Designing a nanobody against a HEPN domain-containing protein

The target is a HEPN domain-containing protein, or possibly one domain of it. The site is a helical surface where charged side chains surround a few aromatic ones.

Target sequence: MGKELALAEIEIAEEKLEAFLDDRKAKRWANATVNLYFALEHAVKALLASVGIEPKSHEGVKIMFSMHFIKSGAVSPKIGRYLGNLYDRRTTAEYSPLRRSEFTEEEVKAYSEWVKEALLEILPLLNKNKVPADKIKYLIEKI

Starting nanobody: QVQLVESGGGLVQPGRSLRLSCAASGYTIRFRIPAWYRQAPGKQRELVASIGVGGSTEYADSVKGRFTISRDNGKNTVYLQMNSLKPEDTAVYYCNVEPRGYWGQGTQVTVSS

Predicted structure:
Amino acid sequence: MGKELALAEIEIAEEKLEAFLDDRKAKRWANATVNLYFALEHAVKALLASVGIEPKSHEGVKIMFSMHFIKSGAVSPKIGRYLGNLYDRRTTAEYSPLRRSEFTEEEVKAYSEWVKEALLEILPLLNKNKVPADKIKYLIEKI
Amino acid sequence: QVQLVESGGGLVQPGRSLRLSCAASGYTIRFRIPAWYRQAPGKQRELVASIGVGGSTEYADSVKGRFTISRDNGKNTVYLQMNSLKPEDTAVYYCNVEPRGYWGQGTQVTVSS
């Protein structure tokens, strides 16, 4: 039964979206990017958990998401590209301290649009699998 | 107003090359994911190539090694270099810049002896 895990992943995604809103207000663009990535990753993990799949790494998340939701046509292939591209930028934000000042409002605005599009596709599937994510639905309107 | 304009299509013989361009205006492509799609008559539109913010690329299996996607953020332009063209590459080629599904009008590529 993956519903308990799926709900826990949703709670983490909600926390990351709230952290993103705080980062944006404080103009912490590198942190904002990191929190947007983790919001999306945890939403994808929630969806995978809702069908009994629990990958342990980013690569595992990406592969299983593609296999079960993208190749089946349930989710647009662009959502997989958003996940991968955000992962790459998050890696820079976390592990290249001298490059953190390169992150900008314009860049983060684009990433927030990616995450919003992705969440709008993921939420109906979570609902279909009886995993409520009402707070994410509210938070999408704010991002 | 966002606009994408494709150019560079045409009629060529098998084995030849073409270079497609997609010029964007009304927004910047710098933090977006440009892609080329193609649609042959009677077929579904398919991804040909995409290029991420950091320069990572994705290609359809049928074009790997022959096509190269690139971007010039300074010119707000995306390119598709198509080498060793085959009749099966005949299609209308469309530029798309994710997110938001902005599309160009398409440019015809015909590969015929």
């Amino acid at each position: 039964m993956g519903k308990e895990l799926a709900l826990a992943e949703i709670e983490i995604a909600e926390e990351k979206l709230e952290a993103f809103l705080d980062d944006r207000k404080a103009k912490r663009w590198a942190n904002a990017t990191v929190n947007l990535y983790f919001a999306l990753e945890h939403a994808v993990k929630a969806l995978l958990a809702s069908v009994g799949i629990e990958p342990k790494s980013h690569e595992g998340v990406k592969i299983m998401f593609s296999m079960h939701f993208i190749k089946s046509g349930a989710v647009s292939p662009k959502i997989g590209r958003y996940l991968g591209n955000l992962y790459d930028r998050r890696t820079t934000a976390e592990y290249s301290p001298l490059r953190r000042s390169e992150f900008t409002e314009e860049e983060v605005k684009a990433y927030s649009e990616w995450v919003k599009e992705a969440l709008l596709e993921i939420l109906p599937l979570l609902n279909k699998n009886k995993v409520p994510a009402d707070k994410i639905k509210y938070l999408i309107e704010k991002i | 107003q966002v606009q994408l304009v494709e150019s560079g299509g045409g009629l060529v013989q098998p084995g030849r090359s073409l270079r497609l361009s997609c010029a964007a205006s009304g927004y910047t492509i710098r933090f977006r994911i440009p892609a080329w799609y193609r649609q042959a008559p009677g077929k579904q539109r398919e991804l040909v190539a995409s290029i991420g913010v950091g320069g990572s690329t994705e290609y359809a299996d049928s074009v790997k090694g022959r096509f190269t996607i690139s971007r010039d953020n300074g010119k707000n332009t995306v390119y598709l270099q198509m080498n060793s063209l085959k009749p099966e590459d005949t299609a209308v080629y469309y530029c798309n810049v994710e997110p938001r599904g902005y599309w160009g009008q398409g440019t015809q590529v015909t590969v015929s002896s």

Numbering runs sequentially along each chain and follows no antibody scheme. The nanobody begins with its three binding loops, CDR1 to CDR3, around target Arg81, Asn85 and Trp114. Each round makes one or more swaps in the parent, the best design so far. Every structure and outcome here is computed, and none has been confirmed by experiment.

1. We begin with T28E and F31D in CDR1 and G52I in CDR2. In the parent, Phe31 rests against target Glu106 and Glu107, while Thr28 grazes target Glu106 and Gly52 grazes target Asn85. The variant is a poorer predicted binder, and it cannot be placed reliably on the target. Bringing acids up to an acidic patch may be the trouble, though added bulk at position 52 could also matter.

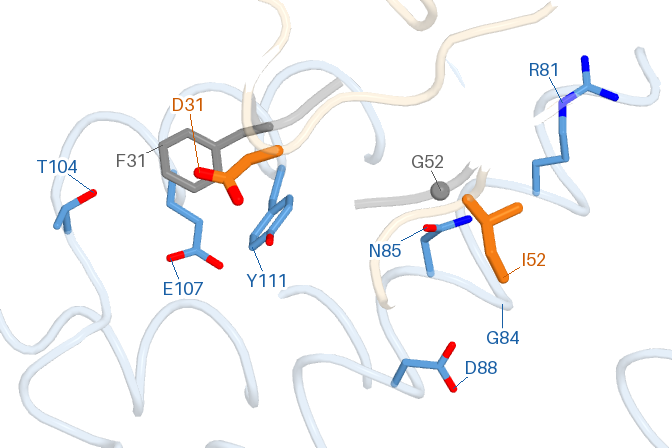
F31D and G52I are laid onto the parent's pose near target Asn85 and Glu107, with old side chains gray, new ones orange and target residues blue. Here and below, any dashes link polar atoms that lie close in one sampled model; some don't hold up in repeat predictions, and the text doesn't count them.

2. Next is V53Y in CDR2. The parent's valine leans on target Trp114 and makes a backbone hydrogen bond with target Asn85. Tyrosine gives a poorer predicted binder, with no dependable pose. Its ring is probably too large for the space beside the tryptophan.

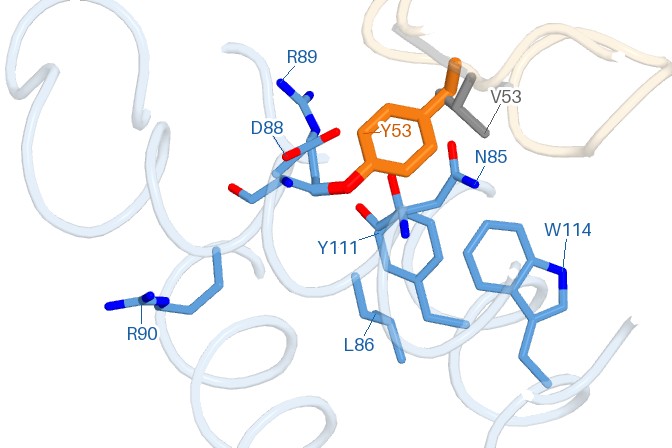
V53Y is shown among target Asn85, Arg89, Tyr111 and Trp114.

3. S50D replaces a CDR2 serine that only just reaches target Arg81. Predicted binding is about the same, so the parent stays. The aspartate forms a salt bridge with that arginine, but the binder's framework Tyr37 loses its hydrogen bond to it, and binder Ile33 slips off target Asn85. The gain and losses seem to cancel.

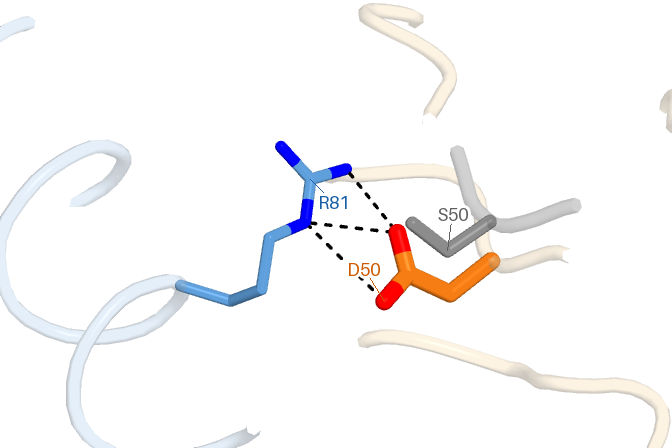
S50D appears beside target Arg81.

4. This round combines R32Y, G52S and R100G, one in each loop. Binder Arg32 forms a salt bridge with target Glu113, Gly52 skims target Asn85, and Arg100 skims target Glu113 and Glu117. The result is a poorer predicted binder whose placement is uncertain. Losing the salt bridge may contribute, but the swaps cannot be separated.

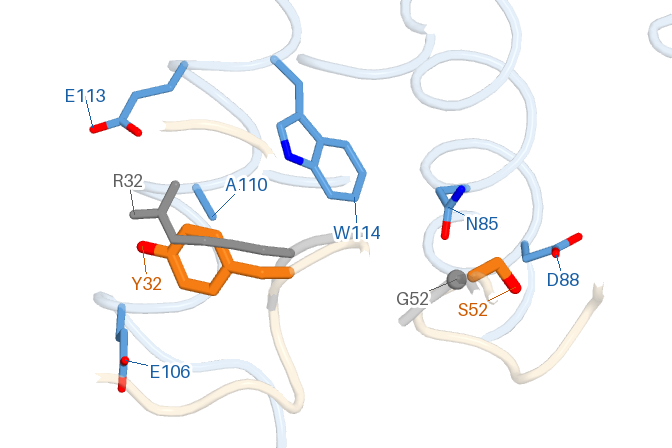
R32Y and G52S are drawn with target Asn85, Glu113 and Trp114.

5. F31R and I33L both alter CDR1. The parent's Phe31 lies on target Glu106 and Glu107, and its Ile33 nestles among target Arg81, Tyr82, Asn85 and Trp114. Together the swaps make a poorer predicted binder, and no trustworthy pose emerges. Arginine might be expected to suit the glutamates, so perhaps charge is not enough there, or leucine's different branching fits badly.

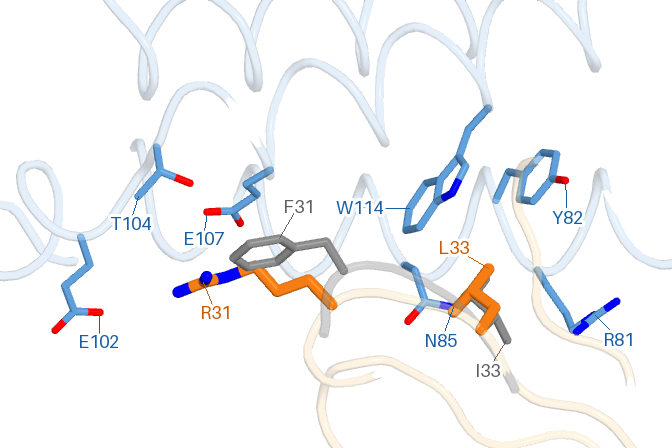
F31R and I33L are seen with target Arg81, Tyr82, Glu107 and Trp114.

6. Now T28N accompanies V53Y. Binder Thr28 brushes target Glu106, and binder Val53 meets target Asn85 and Trp114. This pair is a poorer predicted binder, without a settled position on the target. Since V53Y has that effect alone in round 2, the tyrosine is the likely cause.

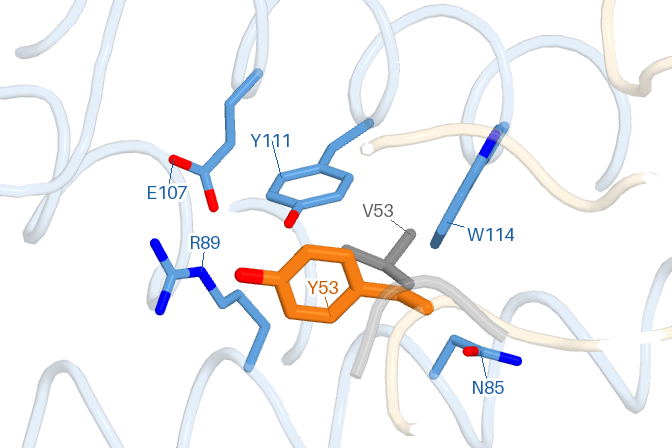
V53Y is pictured near target Asn85, Tyr111 and Trp114.

7. V53I comes with P99R in CDR3. Both old residues press against target Trp114, and the valine also has its backbone bond with target Asn85. We get a poorer predicted binder, too uncertain in position to show new contacts. Both swaps add bulk, so crowding around the tryptophan is a plausible reason.

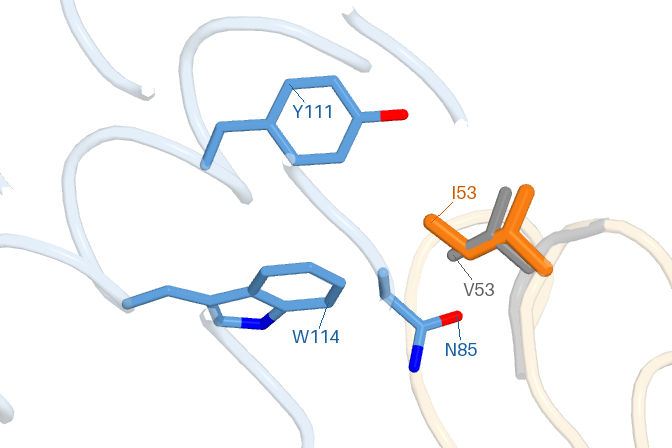
V53I is shown with target Asn85, Tyr111 and Trp114.

8. The swaps here are I33T, E98D and P99E. Binder Ile33 spans the patch from target Arg81 to Trp114. In CDR3, Glu98 touches target Lys78 and Tyr82 and pairs with target Arg81, while Pro99 rests on the tryptophan. The outcome is a poorer predicted binder with no reliable pose. Polar groups at the aromatic patch, or a shorter reach for the acid, could account for it.

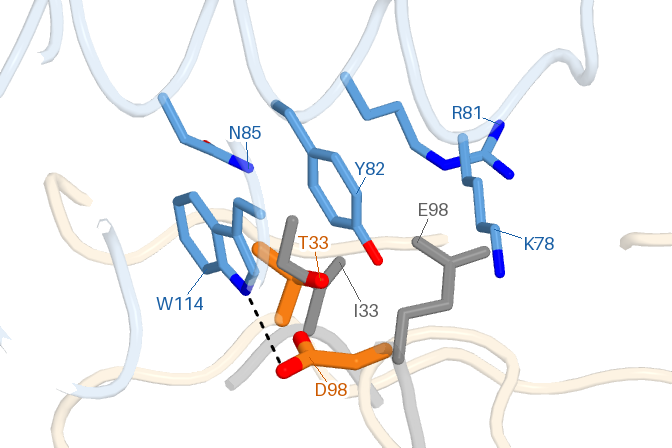
I33T and E98D appear among target Lys78, Arg81, Tyr82 and Trp114.

9. F31L joins S50Y and S56Y in CDR2. Binder Phe31 lies against target Glu106 and Glu107, Ser50 grazes target Arg81, and Ser56 grazes target Asn85 and Asp88. This is a far better predicted binder, and it becomes the parent. The new Leu31 keeps the glutamate contacts, Tyr50 lies against target Arg81, and Tyr56 covers target Gly84 and Asp88 while hydrogen bonding to target Lys62. Salt bridges appear from binder Arg30 to target Glu106 and from binder Glu58 to target Lys62, as binder Arg32 loses its own. The rings plausibly fill space the serines leave empty, though no single swap can be credited.

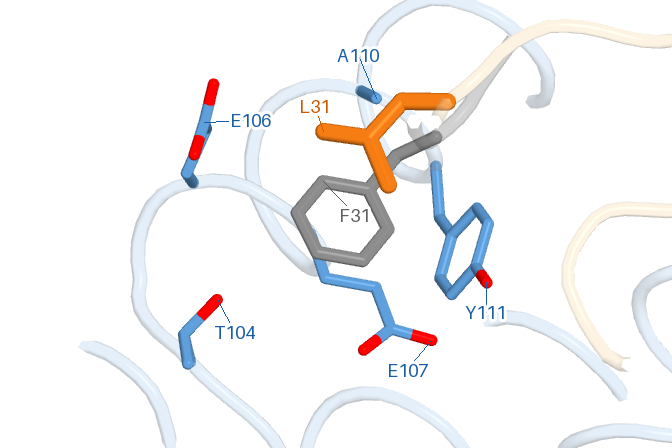
F31L is drawn beside target Glu106, Glu107, Ala110 and Tyr111.

10. Y50S and Y56N replace the ring on target Arg81 and the ring that meets target Lys62, Gly84 and Asp88. The variant is a far poorer predicted binder and cannot be positioned with confidence. Binder Leu31 is still present, which suggests that the parent depends on one or both tyrosines.

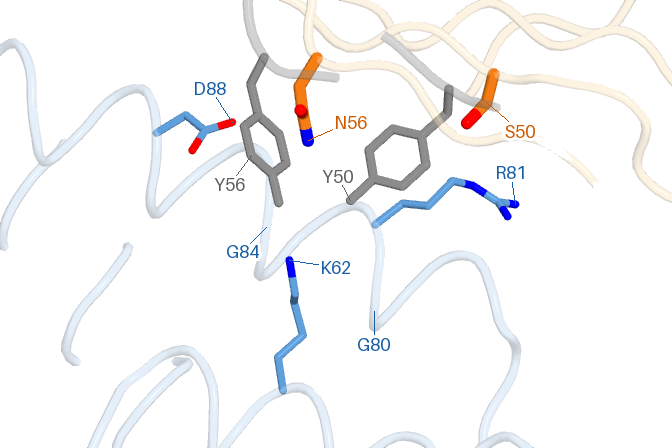
Y50S and Y56N are shown with target Lys62, Arg81, Gly84 and Asp88.

11. L31R and I33L change the leucine on target Glu106 and Glu107 and the isoleucine among target Arg81, Tyr82, Asn85 and Trp114. A far poorer predicted binder results, its pose unresolved. As in round 5, either a long charged side chain at 31 or an altered shape at 33 could be responsible.

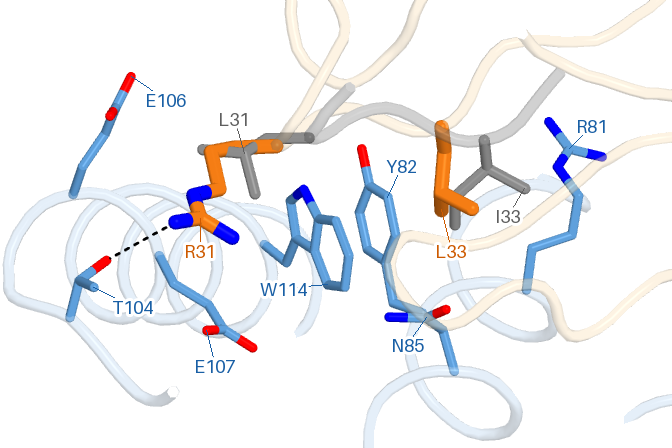
L31R and I33L sit near target Tyr82, Glu106, Glu107 and Trp114.

12. I33A, on its own, trims the side chain that touches target Arg81, Tyr82, Asn85 and Trp114. Alanine makes a far poorer predicted binder, with no dependable placement. A lone methyl group probably cannot fill the space between those residues, which points to the isoleucine as a hydrophobic anchor.

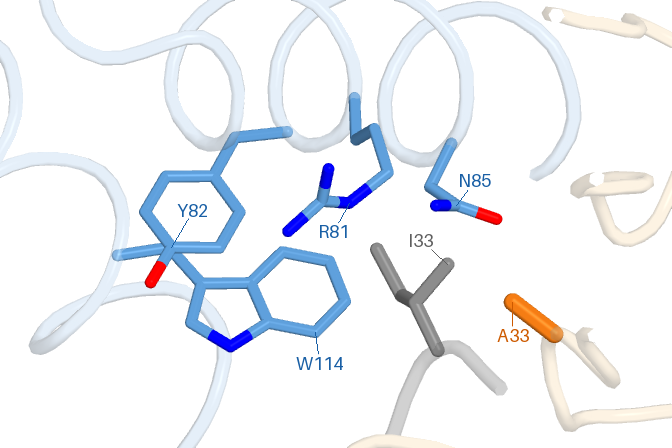
I33A is surrounded by target Arg81, Tyr82, Asn85 and Trp114.

13. L31I is paired with E98G. The parent's Leu31 contacts target Glu106 and Glu107, and its Glu98 lies along target Lys78 and forms a salt bridge with target Arg81. The pair is a far poorer predicted binder, and its contacts cannot be read reliably. Glycine removes an acid from a basic patch and may loosen CDR3, although the branching at 31 could share the blame.

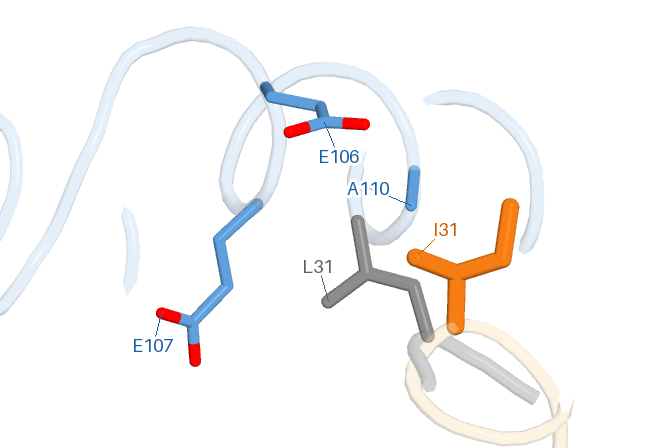
L31I is laid onto the parent's pose beside target Glu106, Glu107 and Ala110.

14. E58Y exchanges the CDR2 glutamate that pairs with target Lys62. This single swap yields a far poorer predicted binder. The tyrosine finds no lasting contact, and binder Pro99 leaves target Trp114, although binder Asn96 gains a hydrogen bond to target Arg81. The charge pair seems to matter, and a neutral ring cannot supply it.

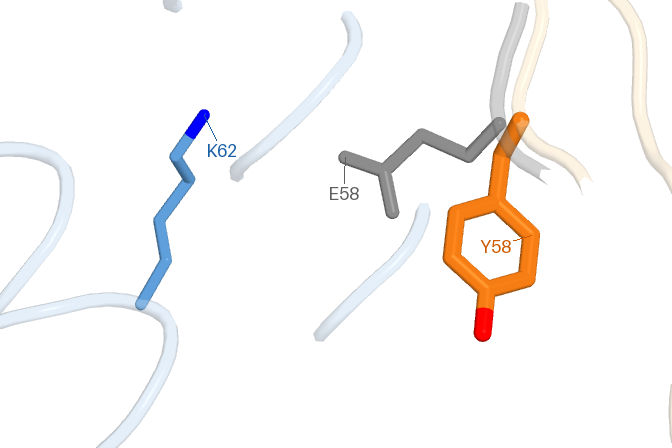
E58Y is pictured with target Lys62.

15. Y50H comes with R100G. Binder Tyr50 rests on target Arg81, while binder Arg100 has no consistent partner on the target. The variant is a better predicted binder, and both swaps carry forward. Histidine stays against target Arg81, which gains hydrogen bonds with binder Asn96 and the backbone of binder Ile33 but loses its salt bridge with binder Glu98. Target Asn85 gains contact with binder Tyr56 and loses it with binder Ile33. A smaller ring may let the arginine settle differently, or glycine may relax CDR3.

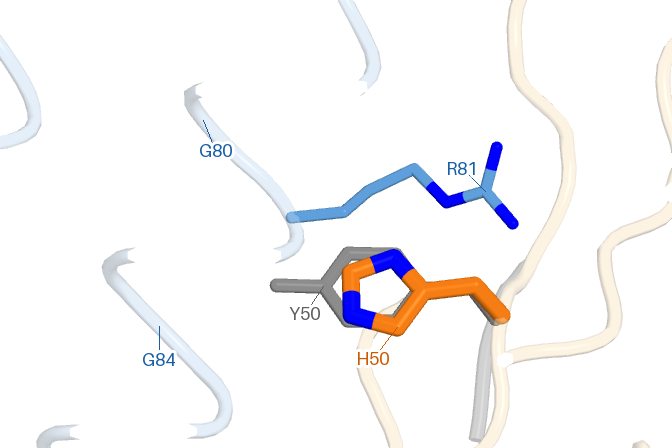
Y50H appears next to target Gly80, Arg81 and Gly84.

16. G52T, V53E and Y56N all fall in CDR2. Each old residue meets target Asn85, the glycine only faintly; the valine also touches target Trp114, and the tyrosine reaches target Lys62, Gly84 and Asp88. The combination is a far poorer predicted binder with no credible pose. Crowding at 52, a charge beside the tryptophan and the missing ring are all possible causes.

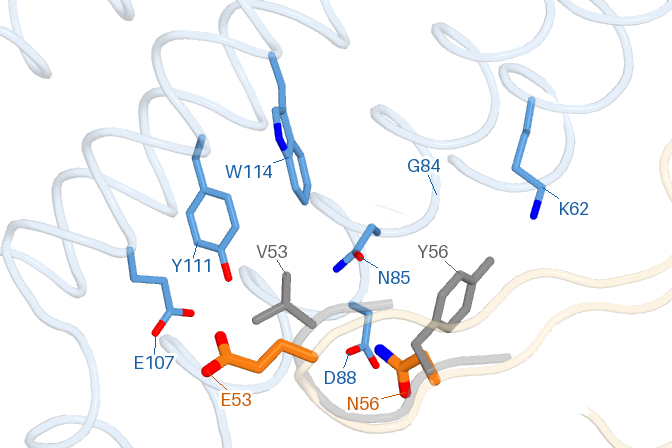
V53E and Y56N are laid onto the parent's pose near target Lys62, Asn85, Asp88 and Trp114.

17. H50F changes the histidine lying against target Arg81. Phenylalanine gives a better predicted binder and is kept. It holds the arginine contact, while binder Val53 now reaches target Tyr111 and binder Tyr56 gives up its hydrogen bond to target Lys62. A nonpolar ring may suit the arginine's flat, charged face better than histidine does.

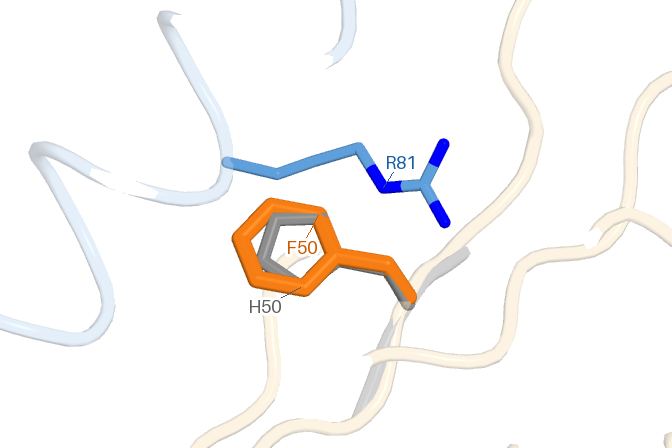
H50F is shown against target Arg81.

The design from round 17 is the best overall. It carries F31L, S50F, S56Y and R100G, has a confidently modelled interface, and is a far better predicted binder than the start.

Final nanobody: QVQLVESGGGLVQPGRSLRLSCAASGYTIRLRIPAWYRQAPGKQRELVAFIGVGGYTEYADSVKGRFTISRDNGKNTVYLQMNSLKPEDTAVYYCNVEPGGYWGQGTQVTVSS

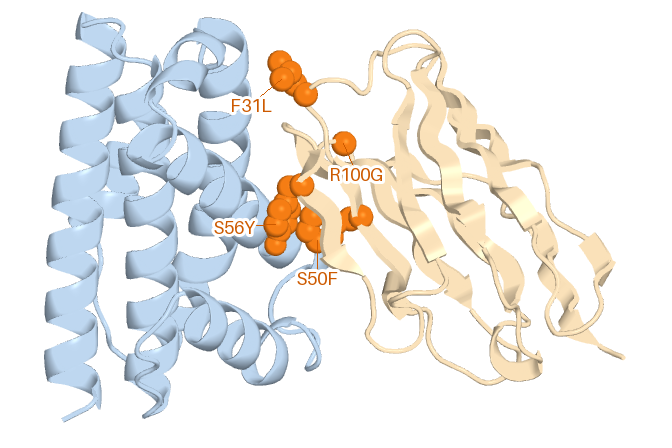
The whole final complex shows the target in pale blue and the binder in pale orange, with side chains that differ from the start as orange spheres.

So what does this target want? The predictions favor compact hydrophobic side chains at the center: binder Ile33 among target Arg81, Tyr82, Asn85 and Trp114, with binder Val53 and Pro99 against the same tryptophan. Beside these, they favor aromatic rings in CDR2, with Phe50 on target Arg81 and Tyr56 across target Gly84, Asn85 and Asp88. Binder Tyr37 and Asn96 add hydrogen bonds to that arginine.

Around the rim, they favor complementary charges: binder Glu58 with target Lys62, binder Glu98 with target Lys78, and binder Arg30 with target Glu106, where binder Leu31 also rests. The evidence is clearest at binder positions 33, 50, 53 and 58, each of which is changed alone in some round.

The predictions argue against shrinking 33, putting a large ring at 53, trading the acid at 58 for a ring, or removing the rings at 50 and 56 together. And a new salt bridge, like that from aspartate at 50, may bring no predicted gain when neighboring contacts are lost along the way.